# Reading a nanobody interface, one mutation at a time

The target is an ImmA/IrrE family metallo-endopeptidase from unclassified Candidatus Saccharibacteria, possibly a single domain of it.

Target sequence: MAATITLSSIVKQLTRDYPRYRFQTGDVFSWSYHSQTITYIDEESPAAVAQLLHETAHAILGHHHYTRDIDLITIERQAWEAAIHQLAPNYNIILTMDDDVVQDALDTYRKWLHARSTCPTCGAVGIETAKHHYHCLLCTGNWRVNEARSCELRRYRK

Starting nanobody, numbered sequentially rather than by an antibody scheme: QVQLVESGGGLVQAGGTLKLSCAASGSISNIQIMAWYRQAPGKQRELVASINKYGSTDYADSVKGRFTISKDNAENTLYLRMNSLKPEDTAVYYCKATAFDGFRLYAYWGQGTQVTVSS

Here is the predicted structure of the unmutated complex.
């Protein structure tokens, strides 16, 4: 007998299973380490359910800090892996790494990393040598970047 | 940032047809899903229909076969064609878009358009 899987039913079950976290509605999906709060959008869709599990995975994994730009993408992939393999099966949700919702979310980080790691002088790939500092693998130039998570990327050549 | 403006609501007799429009502007390339919701007086807001960026649609059972959601990508406009309208369809209809702003997925709402179906 198949039960209807809804966002509201999943939130109810997660709240029961993880009482140490606060689950609240809002206009964004997020995890806040400081407030131990998972915020979700009240939307009945498979994408919203997947994103809810993703944010809950950040909570379970204790994600808080990262040091390098590539570490952020690793953290996000880890959260998706936990959502897929640890959380989704417990709530009868089918979710895989190849799903569009997962790859679309990871693409935001890939585009961000690509933009910051592209040498402003020659267009070749750079590597991060310190937080927000990049070195070109072809022309040996250096540049700094702003955080650019929710604003325009800026690259400073000194 | 996505901004949504609804139009096309009004008064119609039972059995009639209306077509709602929702014009999207701003960072529209980041939209993952668009939807129509409705809220009747004294009731909770409910999903009517949704369409994702790949064209896949979903409908509430109460409107299946009567309502059609569609999107014109050239005009960045979401539509809801409502046929065989019933007094029970009377509500404020809201356009919603769910879109990335940076790494986070946000919900954006229009201001709503009134649909009134007279018996």
């Amino acid at each position: 007998m198949a039960a209807t899987i809804t966002l509201s039913s999943i939130v109810k079950q997660l709240t029961r299973d993880y009482p140490r976290y606060r689950f609240q509605t809002g206009d964004v999906f997020s995890w806040s380490y400081h407030s131990q709060t998972i915020t979700y959008i009240d939307e009945e869709s498979p994408a919203a359910v997947a994103q809810l599990l993703h944010e809950t995975a950040h909570a379970i994994l204790g994600h808080h800090h990262y040091t390098r730009d590539i570490d952020l993408i690793t953290i996000e992939r880890q959260a998706w892996e936990a959502a897929i393999h640890q959380l989704a099966p417990n709530y009868n949700i089918i979710l895989t790494m190849d799903d569009d919702v997962v790859q679309d979310a990871l693409d935001t980080y890939r585009k961000w990393l690509h933009a910051r790691s592209t040498c402003p002088t020659c267009g070749a790939v750079g590597i991060e040598t310190a937080k927000h500092h990049y070195h070109c693998l072809l022309c040996t130039g250096n540049w700094r970047v702003n955080e650019a998570r929710s604003c325009e990327l800026r690259r400073y050549r000194k | 940032q996505v901004q949504l403006v609804e139009s096309g609501g009004g008064l119609v007799q039972a059995g009639g047809t209306l077509k709602l429009s929702c014009a999207a502007s701003g960072s529209i390339s980041n939209i993952q899903i668009m939807a129509w919701y409705r809220q009747a007086p004294g009731k909770q807001r409910e999903l009517v229909a949704s369409i994702n960026k790949y064209g896949s649609t979903d409908y509430a059972d109460s409107v299946k076969g009567r309502f059609t959601i569609s999107k014109d990508n050239a005009e960045n406009t979401l539509y809801l064609r409502m046929n065989s309208l019933k007094p029970e369809d009377t509500a404020v209809y809201y356009c919603k878009a769910t879109a990335f702003d940076g790494f986070r997925l946000y919900a954006y709402w229009g201001q709503g358009t009134q649909v009134t179906v007279s018996s």

All structures and changes in binding described here come from computation, not experiment.

## 1. I33T

Ile33, in the binder's CDR1, only grazes target Glu43. What happens when it becomes the smaller, polar threonine?

Result: The mutation is predicted to be strongly beneficial, and this candidate becomes the template, the design on which further mutations are made. Thr33 still only grazes Glu43, while binder Ala107 gains packing against target Asp27. A polar group may suit an acidic neighbor, but the contacts do not explain so large a gain.

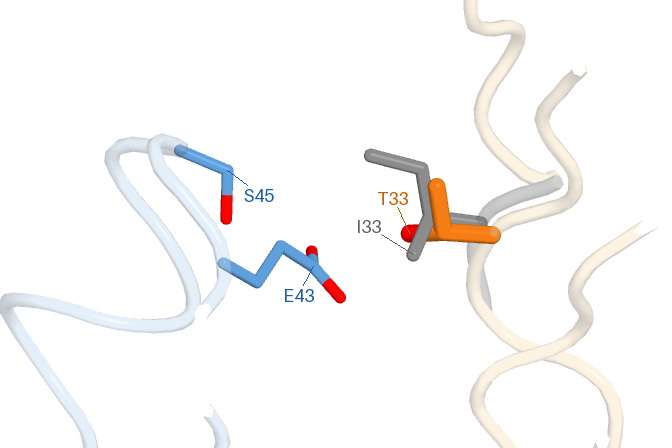
I33T near target Glu43 and Ser45, with the old side chain in gray, the new one in orange and target residues in blue. In every panel, a dashed line is a polar contact in that particular model; the text goes by what most predictions agree on, which may be fewer bonds.

## 2. N30D

The binder's Asn30, also in CDR1, has no lasting contact with the target. Does a negative charge here matter?

Result: N30D is predicted to be neutral, and the template keeps asparagine. Asp30 makes no lasting contact either, so the charge probably has little to act on.

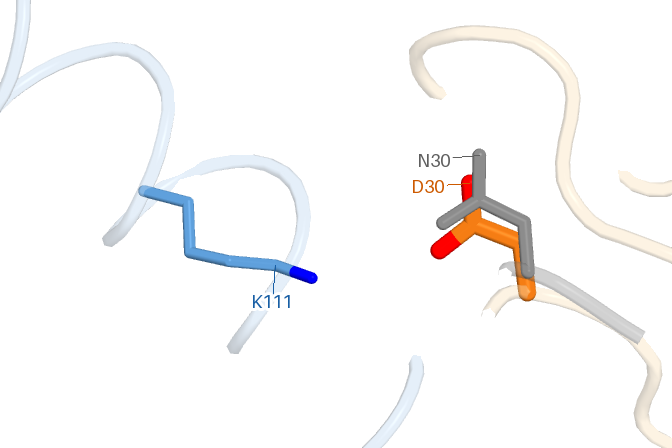
N30D, shown with target Lys111.

## 3. F103Y

In CDR3, binder Phe103 rests against target Leu72, Thr108, Tyr109, Trp112 and Arg149. How does this site respond to tyrosine's added hydroxyl?

Result: The candidate is a poorer predicted binder, so Phe103 stays. Tyr103 hydrogen-bonds to Arg149 but loses Thr108, and binder Arg104 now lies close to the like-charged Arg149. The new bond may not repay that repulsion and the cost of putting a hydroxyl in largely hydrophobic surroundings.

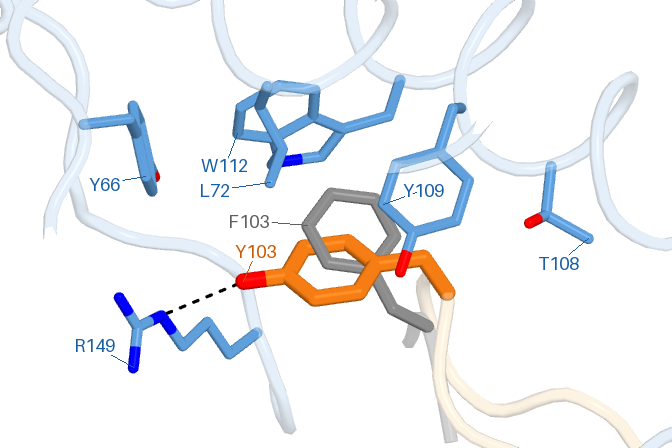
F103Y among target Tyr66, Leu72, Thr108, Tyr109, Trp112 and Arg149.

## 4. L105K

Binder Leu105, in CDR3, lies against target Phe29, and their backbones share a hydrogen bond. What does a long, positively charged lysine do here?

Result: L105K is predicted to be strongly deleterious and is dropped. The complex cannot be modelled reliably, so the new contacts are unknown. Plausibly, a charged side chain is costly to bury where leucine covered an aromatic ring.

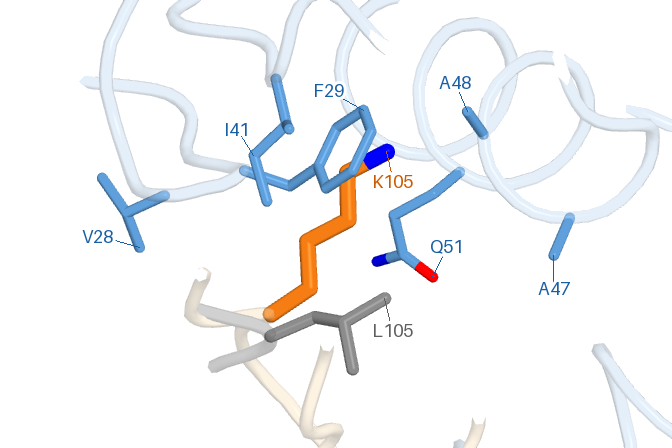
L105K overlaid on the template's pose, with target Val28, Phe29, Ile41, Ala47, Ala48 and Gln51.

## 5. T33S

The template's Thr33 lightly touches target Glu43. Serine keeps the hydroxyl and removes a methyl group; does that make a difference?

Result: The predicted effect is neutral, and Thr33 remains. Ser33 brushes Glu43 in the same way. The methyl appears dispensable, which suggests that either small polar residue suits this position better than isoleucine.

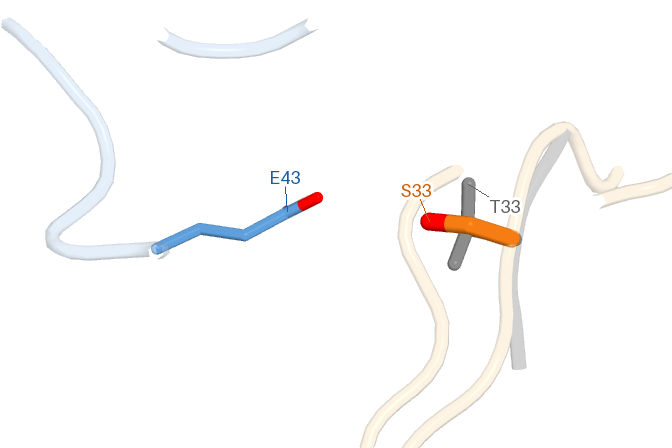
T33S beside target Glu43.

## 6. L105F

Binder Leu105 meets target Phe29 through both side chain and backbone. How does a larger, aromatic phenylalanine fare in its place?

Result: This is a poorer predicted binder, and the template is unchanged. Phe105 keeps the backbone bond and the packing on Phe29, and also reaches target Gln51. The contacts show no obvious defect, though a flat, rigid ring may fit the space less comfortably than leucine.

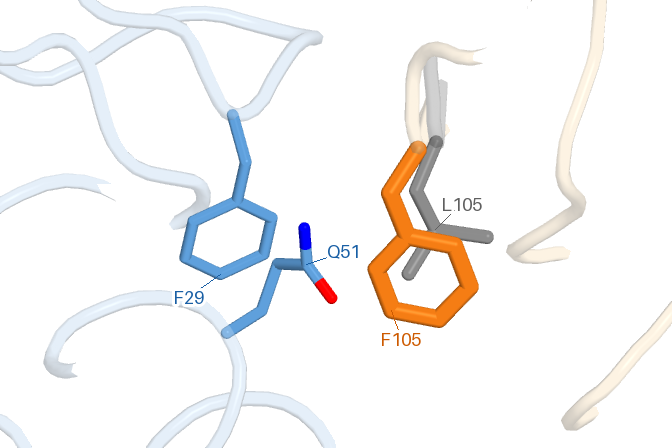
L105F with target Phe29 and Gln51.

## 7. L105T

Threonine is shorter than leucine, carries a hydroxyl and branches next to the backbone. What follows when it replaces binder Leu105 against target Phe29?

Result: The prediction is strongly deleterious, so leucine stays. No trustworthy binding pose emerges. Shorter reach, added polarity or the different branching could each disturb the packing, and this candidate cannot separate them.

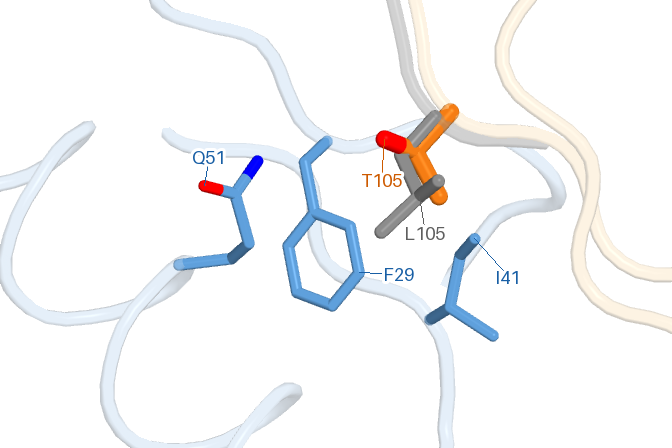
L105T near target Phe29, Ile41 and Gln51.

## 8. T98I

Binder Thr98, in CDR3, hydrogen-bonds to target Glu43. What is the effect of isoleucine, which has similar branching but no hydroxyl?

Result: T98I is predicted to be neutral and is not carried forward. Ile98 trades the hydrogen bond for packing on target Ile41 and Glu43. Elsewhere, binder Phe103 shifts from target Thr108 and Arg149 toward Ile73 and Glu76, binder Arg104 gains target Ser30, and binder Phe100 loses target Asp104. The gains and losses seem to cancel.

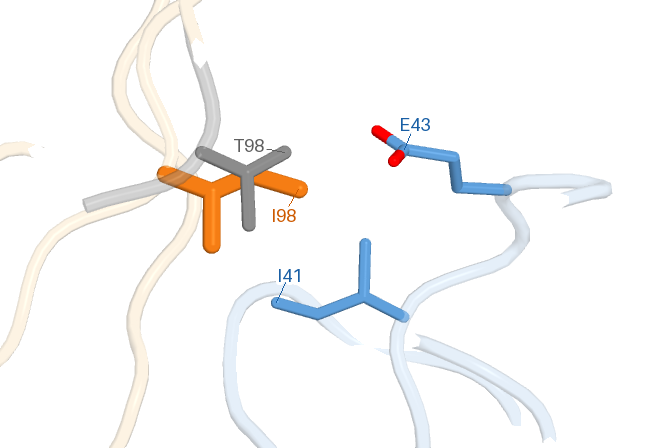
T98I with target Ile41 and Glu43.

## 9. A107P

The binder's Ala107, in CDR3, packs against target Asp27 and Ile41 and forms a backbone hydrogen bond with Asp27. What does proline do in this setting?

Result: The candidate is a far poorer predicted binder and is set aside. Its placement on the target is too uncertain to read contacts from. Proline lacks an amide hydrogen and restricts the backbone, so it may disrupt the pairing with Asp27 or the shape of CDR3.

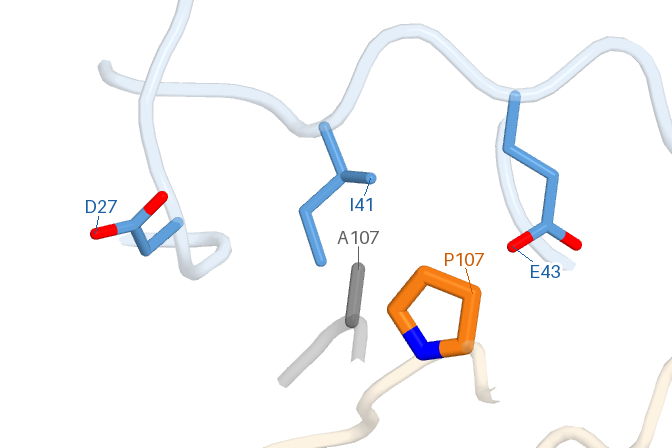
A107P near target Asp27, Ile41 and Glu43.

## 10. L105V

Valine is nonpolar like binder Leu105, which covers target Phe29, but is one carbon shorter and shaped like threonine. How does it compare?

Result: L105V is predicted to be strongly deleterious, and the template keeps leucine. Again no dependable pose is found, so polarity alone is unlikely to explain the threonine outcome. Together, the substitutions suggest that this position needs a nonpolar side chain of leucine's reach and shape, with phenylalanine an imperfect substitute.

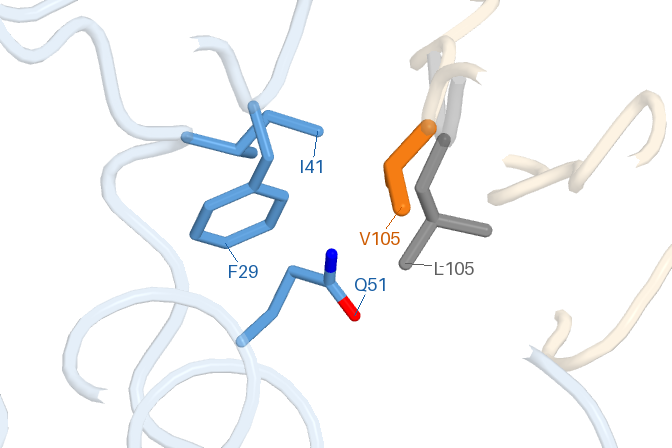
L105V superimposed on the template's pose, with target Phe29, Ile41 and Gln51.

## 11. Y54N

In CDR2, binder Tyr54 leans on target Asp100 and hydrogen-bonds to target Asp104. What happens when the much smaller asparagine takes its place?

Result: The mutation is predicted to be beneficial, and the new template carries I33T+Y54N. Asn54 only skims Asp100, but binder Gln32 now packs against target Ala47 and Val101 and hydrogen-bonds to Asp104. Removing the ring probably lets CDR1 settle against the target, so the benefit appears to come through a neighbor.

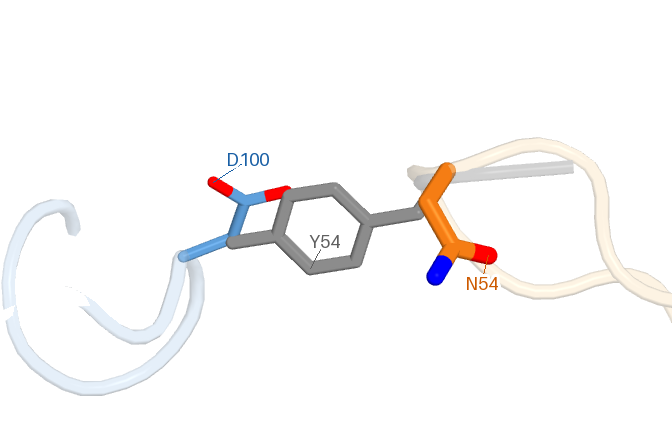
Y54N beside target Asp100, with the earlier binder laid onto the new pose.

## 12. N30R

In the current template, binder Asn30 makes glancing contact with target Thr108 and Lys111. Does a long, positive arginine change the picture?

Result: Predicted binding is essentially unchanged, and Asn30 is retained. Arg30 packs on Thr108 with no evident benefit. Since aspartate was also neutral in the earlier template, this looks like a peripheral position that tolerates either charge.

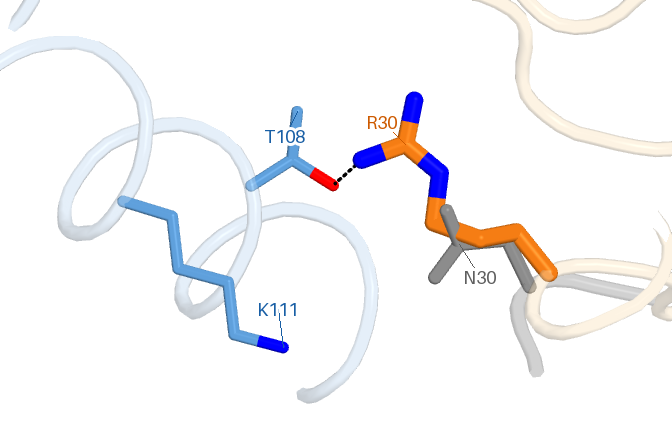
N30R with target Thr108 and Lys111.

## 13. F100M

Binder Phe100, in CDR3, nestles against target Gln51, Val101, Asp104, Ala105 and Thr108. How does methionine, hydrophobic but flexible, behave on this helical surface?

Result: A strongly deleterious effect is predicted, so Phe100 stays. Met100 retains only a faint contact with Ala105, and binder Phe103 loses target Leu72. A slender chain probably cannot cover the surface as a broad ring does, and the loss seems to spread along CDR3.

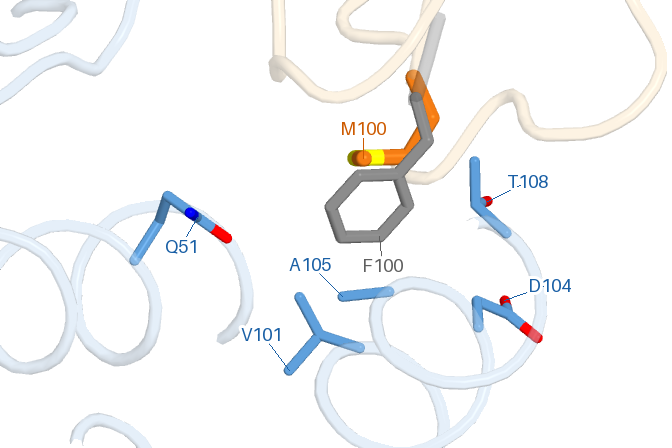
F100M among target Gln51, Val101, Asp104, Ala105 and Thr108.

## 14. F100V

Valine offers a compact, branched alternative to binder Phe100. What does it do at the patch formed by target Gln51 and the helix from Val101 to Thr108?

Result: This candidate is a much poorer predicted binder and is not kept. Val100 has no persistent target contact, binder Gln32 loses target Ala47, and binder Phe103 again loses target Leu72. Taken with methionine, this suggests that hydrophobicity is insufficient without the ring's size and shape.

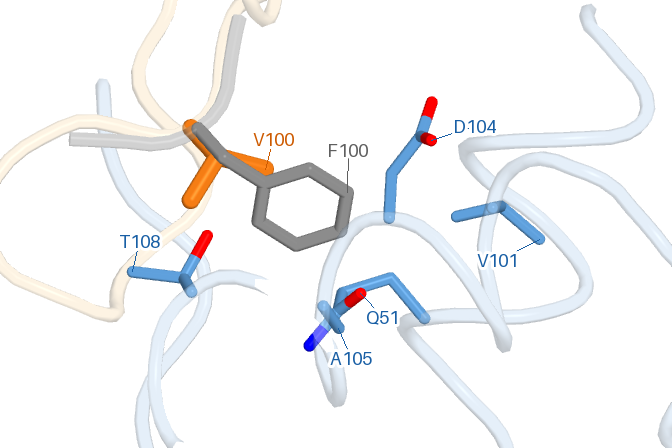
F100V with target Gln51, Val101, Asp104, Ala105 and Thr108.

## 15. Q32R

The binder's Gln32, in CDR1, packs on target Ala47, Val101 and Asp104, and hydrogen-bonds to that aspartate. What happens with a longer, positively charged arginine?

Result: Q32R is predicted to be strongly deleterious, and glutamine remains. Arg32 forms no salt bridge with Asp104 and merely brushes target Phe29, Glu43, Ala47, Gln51 and Val101. Binder Thr33 and Thr98 lose their packing on Glu43, and binder Phe100 loses Val101. Arginine is probably too large here and displaces its neighbors.

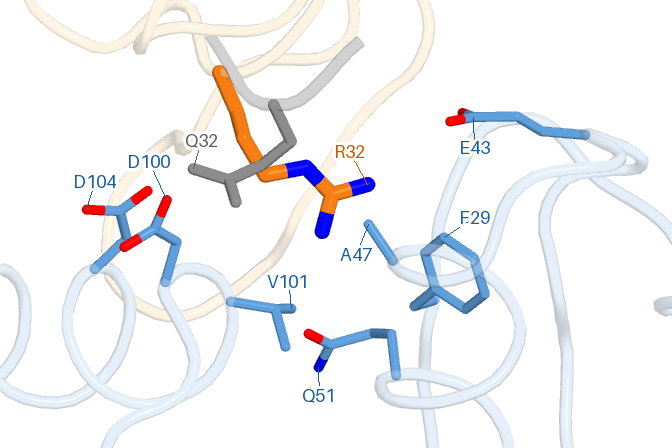
Q32R amid target Phe29, Glu43, Ala47, Gln51, Asp100, Val101 and Asp104.

## 16. N54G

Binder Asn54 sits in light contact with target Asp100. What if glycine removes the side chain altogether?

Result: The mutation is predicted to be neutral, so the template keeps Asn54. Gly54 makes no regular contact with the target. This supports the inference that Y54N helps by removing tyrosine's bulk, with asparagine itself contributing little.

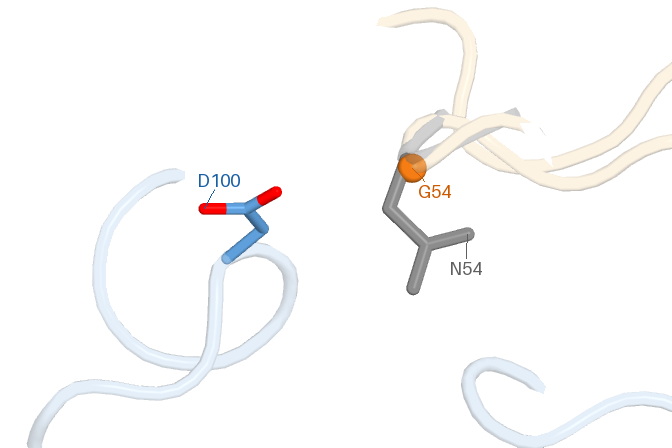
N54G near target Asp100.

## The resulting design

The best design overall is I33T+Y54N, a far better predicted binder than the starting nanobody, with a confidently modelled interface.

Its sequence: QVQLVESGGGLVQAGGTLKLSCAASGSISNIQTMAWYRQAPGKQRELVASINKNGSTDYADSVKGRFTISKDNAENTLYLRMNSLKPEDTAVYYCKATAFDGFRLYAYWGQGTQVTVSS

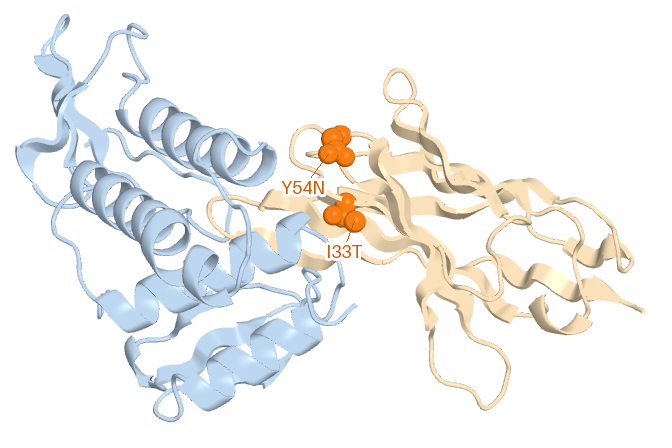
The whole complex, with the target in pale blue, the binder in pale orange and the side chains changed by I33T+Y54N as orange spheres.

## What this target wants from a binder

The predictions favor a hydrophobic CDR3 with closely matched shapes. Binder Phe100 covers the helical patch around target Val101 and Ala105, while binder Phe103 sits against target Leu72, Ile73, Tyr109 and Trp112. Binder Leu105 and Ala107 pair through their backbones with target Phe29 and Asp27, and leucine is the best predicted fit tried at 105.

Around this core, the models favor polar partners for the target's acidic residues. Target Asp104 takes a hydrogen bond from binder Gln32 and a salt bridge from binder Lys53. Target Glu43 takes a salt bridge from binder Lys96 and, in the final model, hydrogen bonds from binder Thr33 and Thr98. Neither lysine was mutated, so their importance is untested. Small side chains are favored at binder positions 33 and 54, position 30 accepts either charge, and position 98 also accepts isoleucine.

On the binder, the predictions argue against arginine at 32, isoleucine at 33, tyrosine at 54 or 103, methionine or valine at 100, charged, short or aromatic replacements at 105, and proline at 107. Here, preserving the fit of neighboring residues appears to matter more than adding any single contact.